Seventeen-free title check aside, the subject here is a surface, and the side chains that fit it.

The binder covered a patch of an AMP-binding protein from Aldersonia where a helical face rich in arginine and lysine lay beside a short strand offering nonpolar side chains and exposed backbone. The binder was a miniprotein of 74 residues. All structures and outcomes here were computed, so "tighter" and "weaker" refer to predictions and never to measured affinity.

Target sequence: MTDATNNRNDARGATQVEELANQLARTLVGYGVGPGTTVVTALRSTEDTRLAQKAVVRAGGRIVPVDPRLPGWRISAVAADARADVGITLGRFLSPLPPTLHWIELDDPGLQEEASAQPAGPLSEYDRIQHPWLPAEAVEMPTAAAKTNDEIRRSPETP

Starting binder: SDEDLSADEIRFIENMSKVYLGGDEEATDLLRELVKKGVDEEEILDILIDIYDENSPEEAIEKMKEVLKEYLSR

Folding the sequences together gives this model.
């Protein structure tokens, strides 16, 4: 490769987006997303959709996009056909969405804090299986790895 | 030929076909060829997202075929 084709000038912005997607993907793996998991993405902006869908794909899951402004019964039907139990959305869309899914809110500060603490490098196949939490204490604390989608969906309750 | 694809690649193709290509056989075959050529799956995802966002549902599949054909010729 020549110096002119190294793409150094573009890689800085792309690297940040890639790192955010990797961090979110690891967070999703911790919530149980992986091979065999289907995740509904109920988002409207291209940027939010790209981030969420890259993260799901990197976690090994499948995506099902829906327009969050569709009636909840239609979103519920799409999710049921896809056997999706998890969804990704924003707080402002959450109220009419079907409560039968575990909704992850991209703009939730708690989620963002969890994601920012994750490694930002590319995921390996090992990263996509449900990790054993193997710091000396984590094996004896499966509750931390078992944080449920219900906890994510119910927090926070502010509109 | 289709036996050269990994389980992950097959999953990706099936998911993108259902989500973005409406199960259209021609569009799905084009996607499969891109994956077989080793085109980055997330680059493919970026392309599909952009087309889906910018076009009516009626126009999107035909536009995707055009774009995928152009990408295959690269």
């Amino acid at each position: 490769m020549t110096d002119a084709t190294n793409n150094r000038n573009d890689a800085r912005g792309a690297t940040q987006v890639e790192e955010l997607a990797n961090q979110l993907a690891r967070t999703l793996v911790g919530y149980g997303v992986g091979p065999g998991t289907t995740v509904v993405t109920a988002l409207r902006s291209t940027e939010d959709t790209r981030l969420a869908q890259k993260a799901v794909v990197r976690a090994g899951g499948r995506i099902v996009p829906v327009d969050p402004r569709l009636p909840g019964w239609r979103i519920s039907a799409v999710a049921a056909d896809a056997r999706a139990d998890v969804g990704i959305t924003l707080g402002r869309f959450l109220s009419p969405l079907p409560p039968t899914l575990h909704w992850i809110e991209l703009d939730d500060p708690g989620l963002q804090e969890e994601a920012s603490a994750q490694p930002a490098g590319p995921l390996s196949e090992y990263d996509r299986i449900q990790h054993p939490w193997l710091p000396a204490e984590a094996v004896e604390m499966p509750t931390a790895a078992a944080k449920t989608n219900d906890e994510i969906r119910r927090s926070p309750e502010t509109p | 030929s289709d036996e050269d694809l990994s389980a992950d690649e097959i999953r990706f193709i099936e998911n993108m076909s259902k989500v973005y290509l409406g199960g259209d056989e021609e569009a799905t075959d084009l996607l499969r060829e891109l994956v077989k050529k080793g085109v980055d799956e997330e680059e493919i995802l970026d392309i599909l997202i952009d087309i889906y966002d910018e076009n009516s549902p009626e126009e999107a599949i035909e536009k995707m075929k055009e774009v995928l054909k152009e990408y295959l010729s690269r």

In the starting model, the binder's first helix lay along the strand, with Arg11, Asn15, Met16 and Val19 meeting the target's Arg62, Ile63 and Pro65. Its third helix presented Glu42, Asp46 and Asp50 to the target's Arg50, Lys54 and Arg58. Each variant was compared with the parent, meaning the best design up to that point, and substitutions always refer to the binder.

1. E42N/D50N was predicted to bind much more weakly than the starting design. In the parent, these third-helix acids formed salt bridges, Glu42 with the target's Arg58 and Asp50 with the target's Arg50. Asparagine can hydrogen-bond but carries no charge, and the variant had no reliable placement on the target. Lost charge pairing was a likely cause, though the two substitutions could not be judged separately.

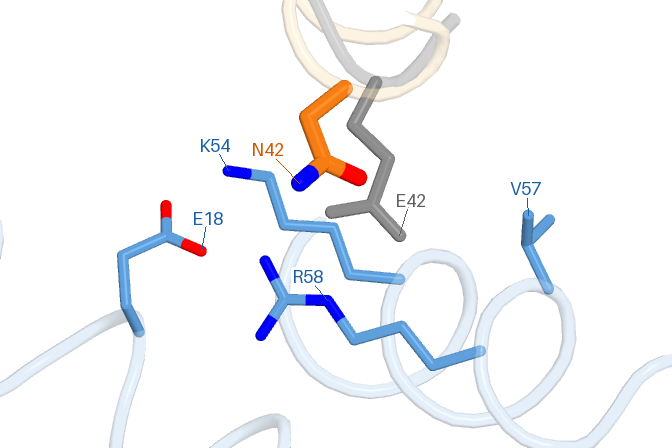
E42N beside the target's Glu18, Lys54, Val57 and Arg58, with the old side chain in gray, the new one in orange and target residues in blue. The close-ups each come from a single predicted structure, whose polar contacts are dashed; the discussion ignores those that don't recur across predictions.

2. D46E had a large negative predicted effect. The binder's Asp46, in the third helix, rested against the target's Arg50 and formed salt bridges with both that residue and Lys54. Glutamate kept the charge and added just one methylene, yet the binding pose became uncertain. This suggested that the carboxylate's exact reach mattered as well as its charge.

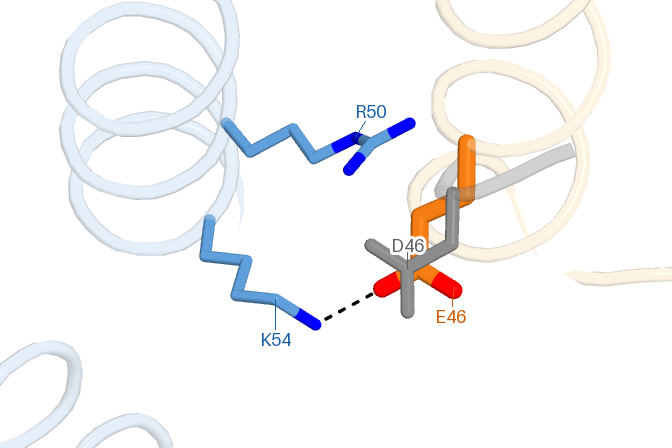
D46E with the target's Arg50 and Lys54.

3. With Y20F/I49V, the modelled interface deteriorated sharply. The binder's Tyr20, in the first helix, had hydrogen-bonded to the target's Gln53, while its Ile49, in the third, leaned on the target's Arg50. Phenylalanine lacks the hydroxyl for that bond, and valine offers less nonpolar surface. Either loss might have explained why no dependable pose emerged.

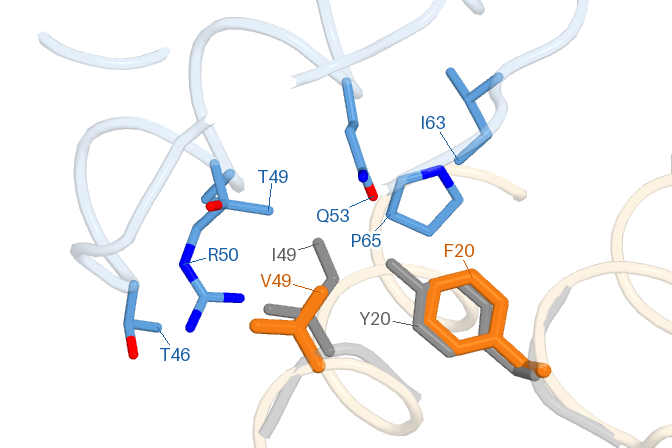
I49V and Y20F among the target's Thr46, Thr49, Arg50, Gln53, Ile63 and Pro65.

4. E42W was predicted to impair binding severely. The binder's Glu42 sat near the target's like-charged Glu18, but also lay against the target's Arg58 and paired with its charge. Tryptophan removed the possible repulsion and the salt bridge together, added bulk, and left the complex poorly defined. As with asparagine here, the result suggested that the acid was worth keeping despite its acidic neighbour.

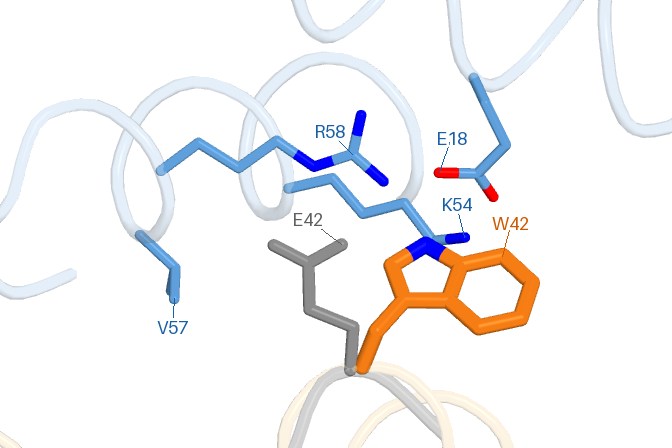
E42W with the target's Glu18, Lys54, Val57 and Arg58.

5. For R11Y/I49Y, the predicted effect was strongly negative. The binder's Arg11, in the first helix, had rested on the target's Arg62, and its Ile49 on the target's Arg50. Tyrosine can stack against arginine, but the model found no convincing arrangement for these rings. A rigid aromatic may have fitted poorly at either site.

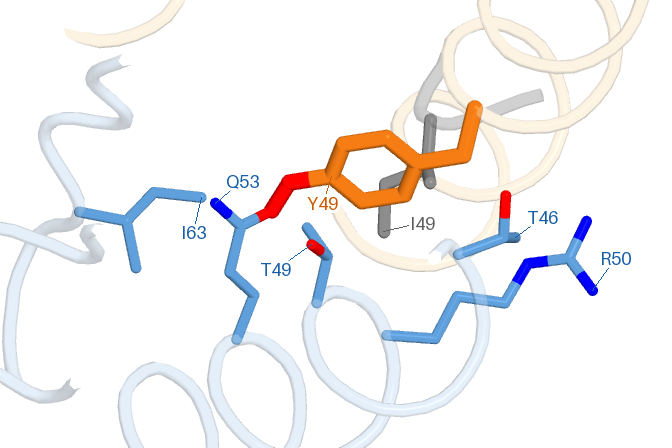
I49Y near the target's Thr46, Thr49, Arg50, Gln53 and Ile63.

6. K18F/M64R was predicted to bind more tightly and became the parent. The binder's Lys18, in the first helix, had made no lasting target contact, whereas Phe18 nestled against the target's Met141 and Ala146. Position 64, in the binder's fourth helix, had no stable contact with either side chain. The pose shifted, costing the binder Arg11's contact with the target's Arg62 and Asp53's hydrogen bond to the target's Thr46. The new nonpolar contact was a plausible source of the gain, but neither substitution was tested alone.

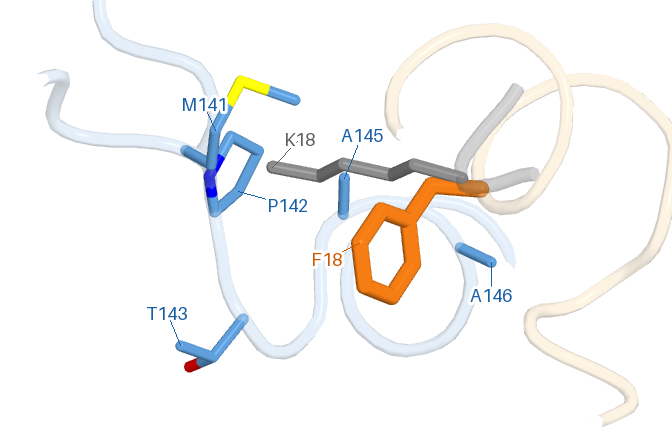
K18F beside the target's Met141, Pro142, Thr143, Ala145 and Ala146.

7. N15A/E58D was predicted to weaken binding greatly relative to this new parent. The binder's Asn15 lay against the target's Arg62 and hydrogen-bonded to the backbone of the target's Ile63, which alanine's methyl group cannot do. The binder's Glu58, in the fourth helix, had no regular partner on the target. The variant could not be placed with confidence, and the missing amide was the more obvious suspect.

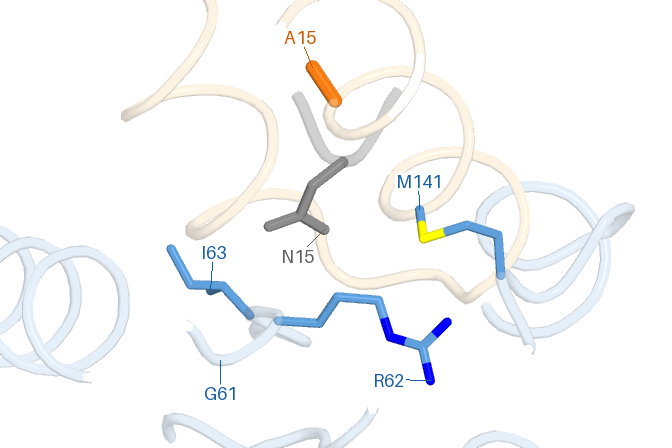
N15A with the target's Gly61, Arg62, Ile63 and Met141.

8. The modelled interface also deteriorated badly with N15S/L45V. Serine is polar, but may have been too short to reach the target backbone as Asn15 had. In the binder's third helix, Leu45 had pressed against the target's Gln53 and Lys54, and valine is both shorter and less comfortable in a helix. No clear pose remained, and either change could have been responsible.

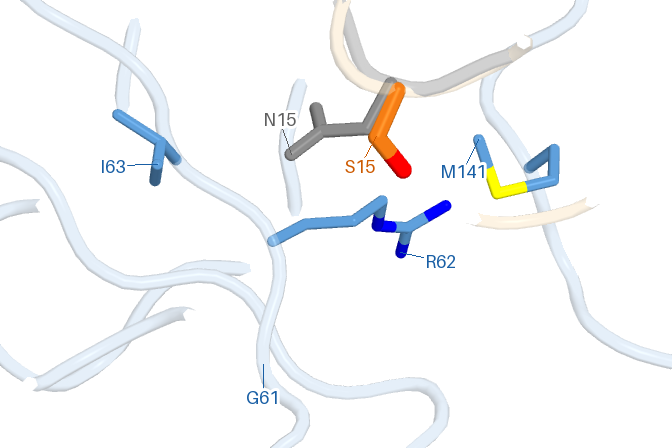
N15S with the target's Gly61, Arg62, Ile63 and Met141.

9. D46E/E58P was predicted to bind far more weakly, with no trustworthy docking geometry. It again lengthened the acid that bridged the target's Arg50 and Lys54, a change that had been damaging by itself. Proline at the binder's position 58 removed no persistent target contact, though it could have disturbed the fourth helix.

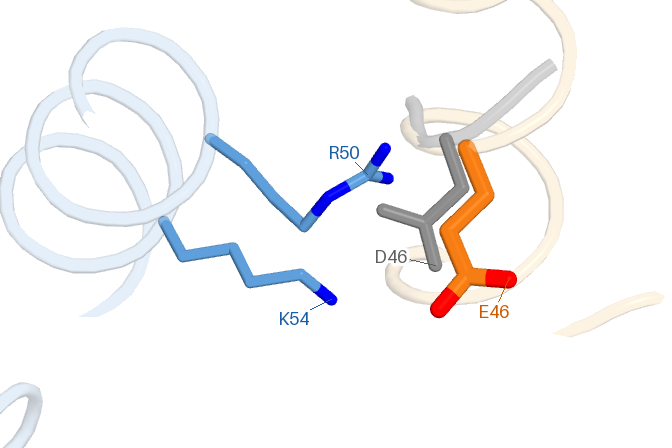
D46E alongside the target's Arg50 and Lys54.

10. D53F had a strongly negative predicted effect. The binder's Asp53, in a loop, had made no consistent target contact since the pose shifted, so lost contacts did not explain the unresolved complex. Aspartate often stabilises turns, and a large hydrophobic ring may have suited this loop poorly.

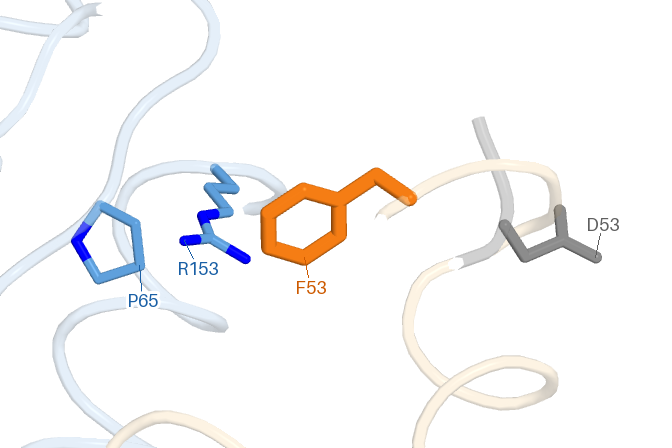
D53F with the target's Pro65 and Arg153.

11. E14I was predicted to impair binding heavily. The binder's Glu14, in the first helix, had no steady partner on the target, yet with isoleucine there the pose was no longer well determined. The contacts offered no explanation, although the change did remove a negative charge from a binder facing a basic surface.

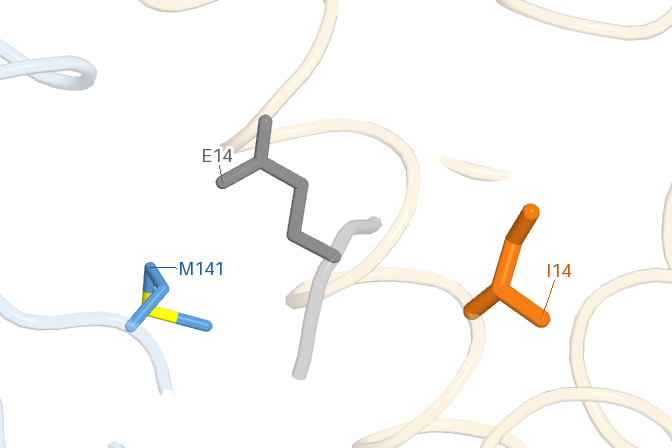
E14I near the target's Met141.

12. With F18V/Y52W, predicted binding fell a long way. The binder's Phe18 had touched the target's Met141 and Ala146, while its loop residue Tyr52 made no sustained target contact. The variant gave no credible pose. Valine's branching close to the backbone may have strained the first helix, or the larger tryptophan may have upset the loop.

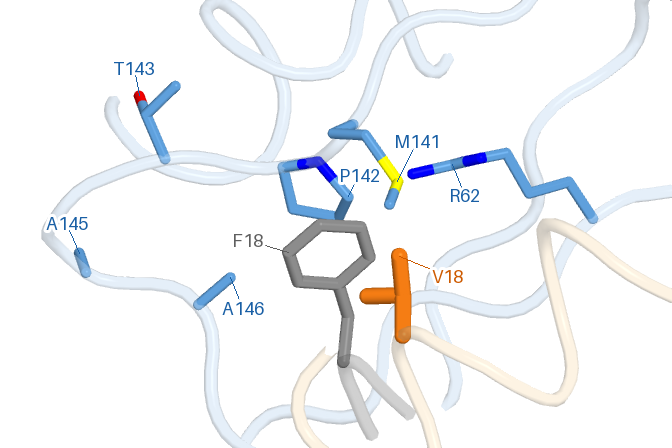
F18V among the target's Arg62, Met141, Pro142, Thr143, Ala145 and Ala146.

13. I49L/E58Q was predicted to bind much more weakly. Leucine has the same volume as the binder's Ile49 but branches differently, which may have spoiled the fit against the target's Arg50. Glutamine neutralised the binder's Glu58, away from any lasting contact. The placement became doubtful, and the pair did not reveal which change mattered.

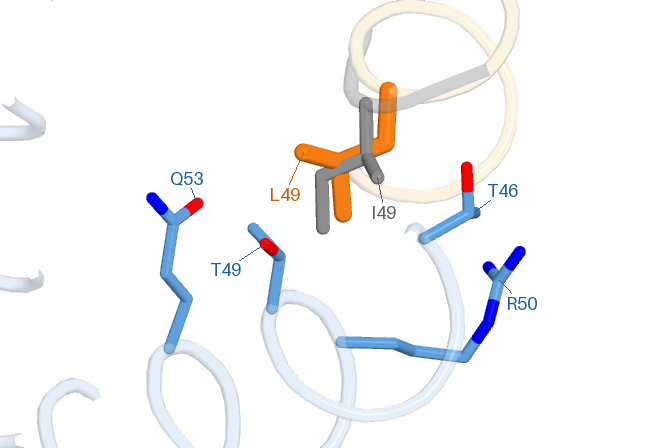
I49L with the target's Thr46, Thr49, Arg50 and Gln53.

14. P57E made the modelled interface deteriorate steeply. The binder's Pro57, in the fourth helix, only grazed the target's Asp150 and Arg154, and the glutamate variant had no settled pose. Such faint contacts hardly accounted for the result. Proline's rigidity may have helped set the local backbone shape.

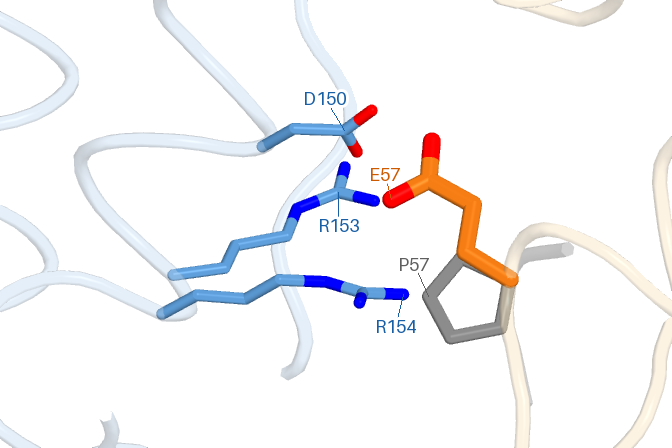
P57E near the target's Asp150, Arg153 and Arg154.

15. The predicted effect of F18Y/I49E was large and negative. Tyrosine added a hydroxyl to the ring that met the target's Met141 and Ala146. Glutamate replaced the binder's nonpolar Ile49 beside the target's Arg50, where a salt bridge might have seemed possible, but no firm pose resulted. Both changes made nonpolar contacts more polar, and either could have been costly.

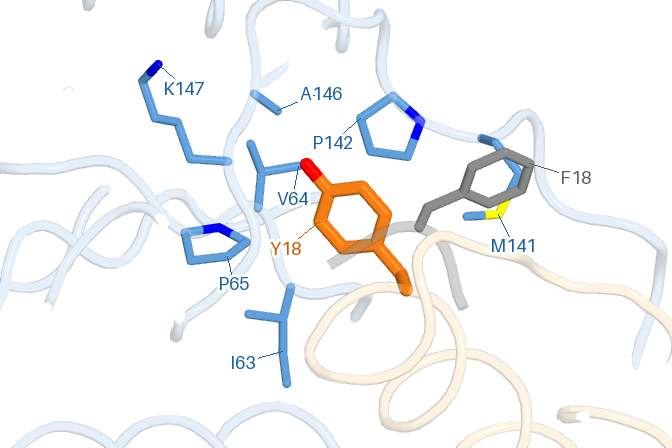
F18Y with the target's Ile63, Val64, Pro65, Met141, Pro142, Ala146 and Lys147.

16. A7E/V19A was predicted to bind much more tightly and took over as the parent. Both sites lay in the binder's first helix, where position 7 made no enduring target contact before or after. Val19 had touched the target's Pro65, while the smaller Ala19 reached both Ile63 and Pro65. As the pose moved, the binder's Met16, Phe18 and Tyr20 gained contacts with the target's Ile63, Val64 and Pro65, respectively. Alanine probably let the helix settle closer to the strand, though a contribution from Glu7 could not be excluded.

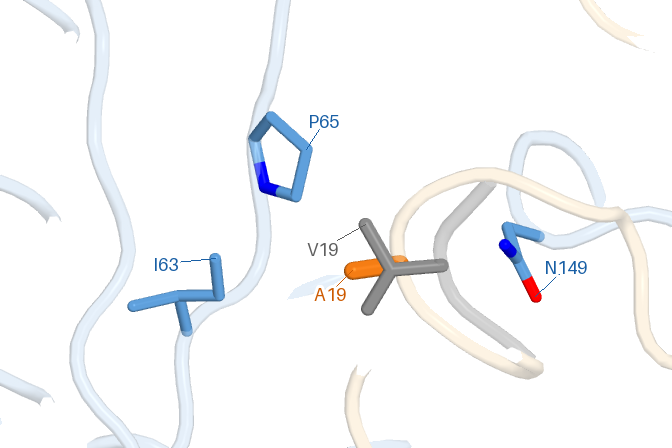
V19A with the target's Ile63, Pro65 and Asn149.

17. F18L was predicted to improve binding and was kept. In the parent, the binder's Phe18 lay against the target's Val64, Met141 and Pro142. Leu18 held no stable target contact and the pose shifted again, so its own contacts did not explain the gain. Leucine, which favors helices more than valine and is less bulky than an aromatic, may have allowed the rest of the helix to sit better.

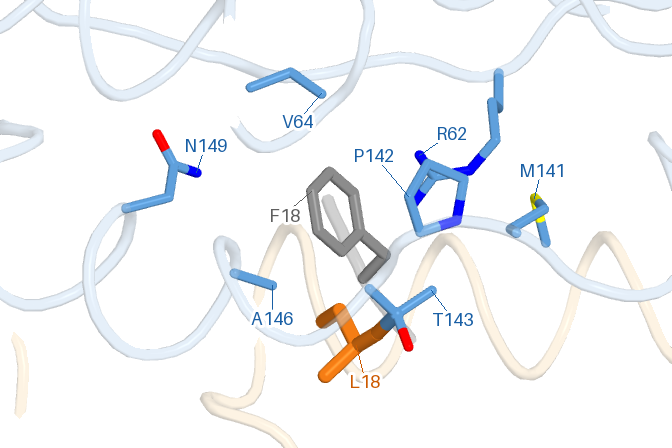
F18L among the target's Arg62, Val64, Met141, Pro142, Thr143, Ala146 and Asn149.

This last variant was the best overall. It carried A7E/K18L/V19A/M64R, had a confidently modelled interface, and was predicted to bind far more tightly than the starting design.

Final binder: SDEDLSEDEIRFIENMSLAYLGGDEEATDLLRELVKKGVDEEEILDILIDIYDENSPEEAIEKRKEVLKEYLSR

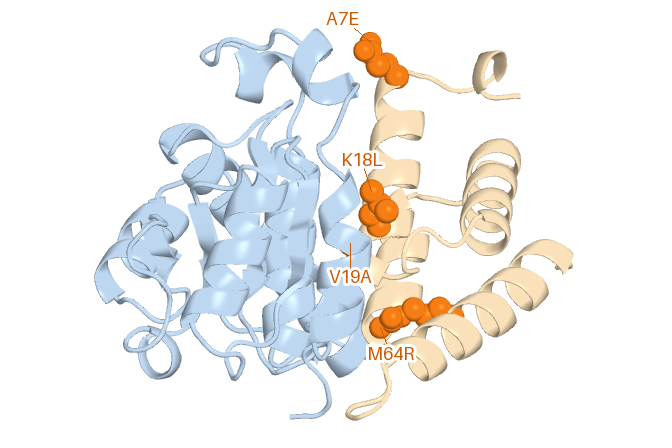
The whole final complex, with the target in pale blue, the binder in pale orange and side chains that differ from the start as orange spheres.

On the target's basic face, the predictions favored keeping the binder's acids: Glu42 for the target's Lys54 and Arg58, the short Asp46 for its Arg50 and Lys54, and Asp50 for its Arg50. The binder's Glu54 added a salt bridge to the target's Arg69 in the final model. Among these charges, the binder's Leu45 supplied nonpolar contact with the target's Gln53 and Lys54, and its Ile49 with the target's Thr49 and Arg50. Every variant that replaced either fared poorly, though always with a second substitution present.

Along the strand, the predictions favored a close-fitting first helix. The binder's Asn15 and Arg11 hydrogen-bonded to the target backbone at Ile63 and Gly60, and its Tyr20 to the target's Gln53. Its Met16 and small Ala19 covered the target's Ile63 and Pro65, and leucine was preferred to phenylalanine at binder position 18. The changes to avoid were removing or lengthening the central acids, stripping away hydrogen-bonding groups, and assuming that binder residues with little target contact, such as Glu14, Asp53 and Pro57, were free to vary.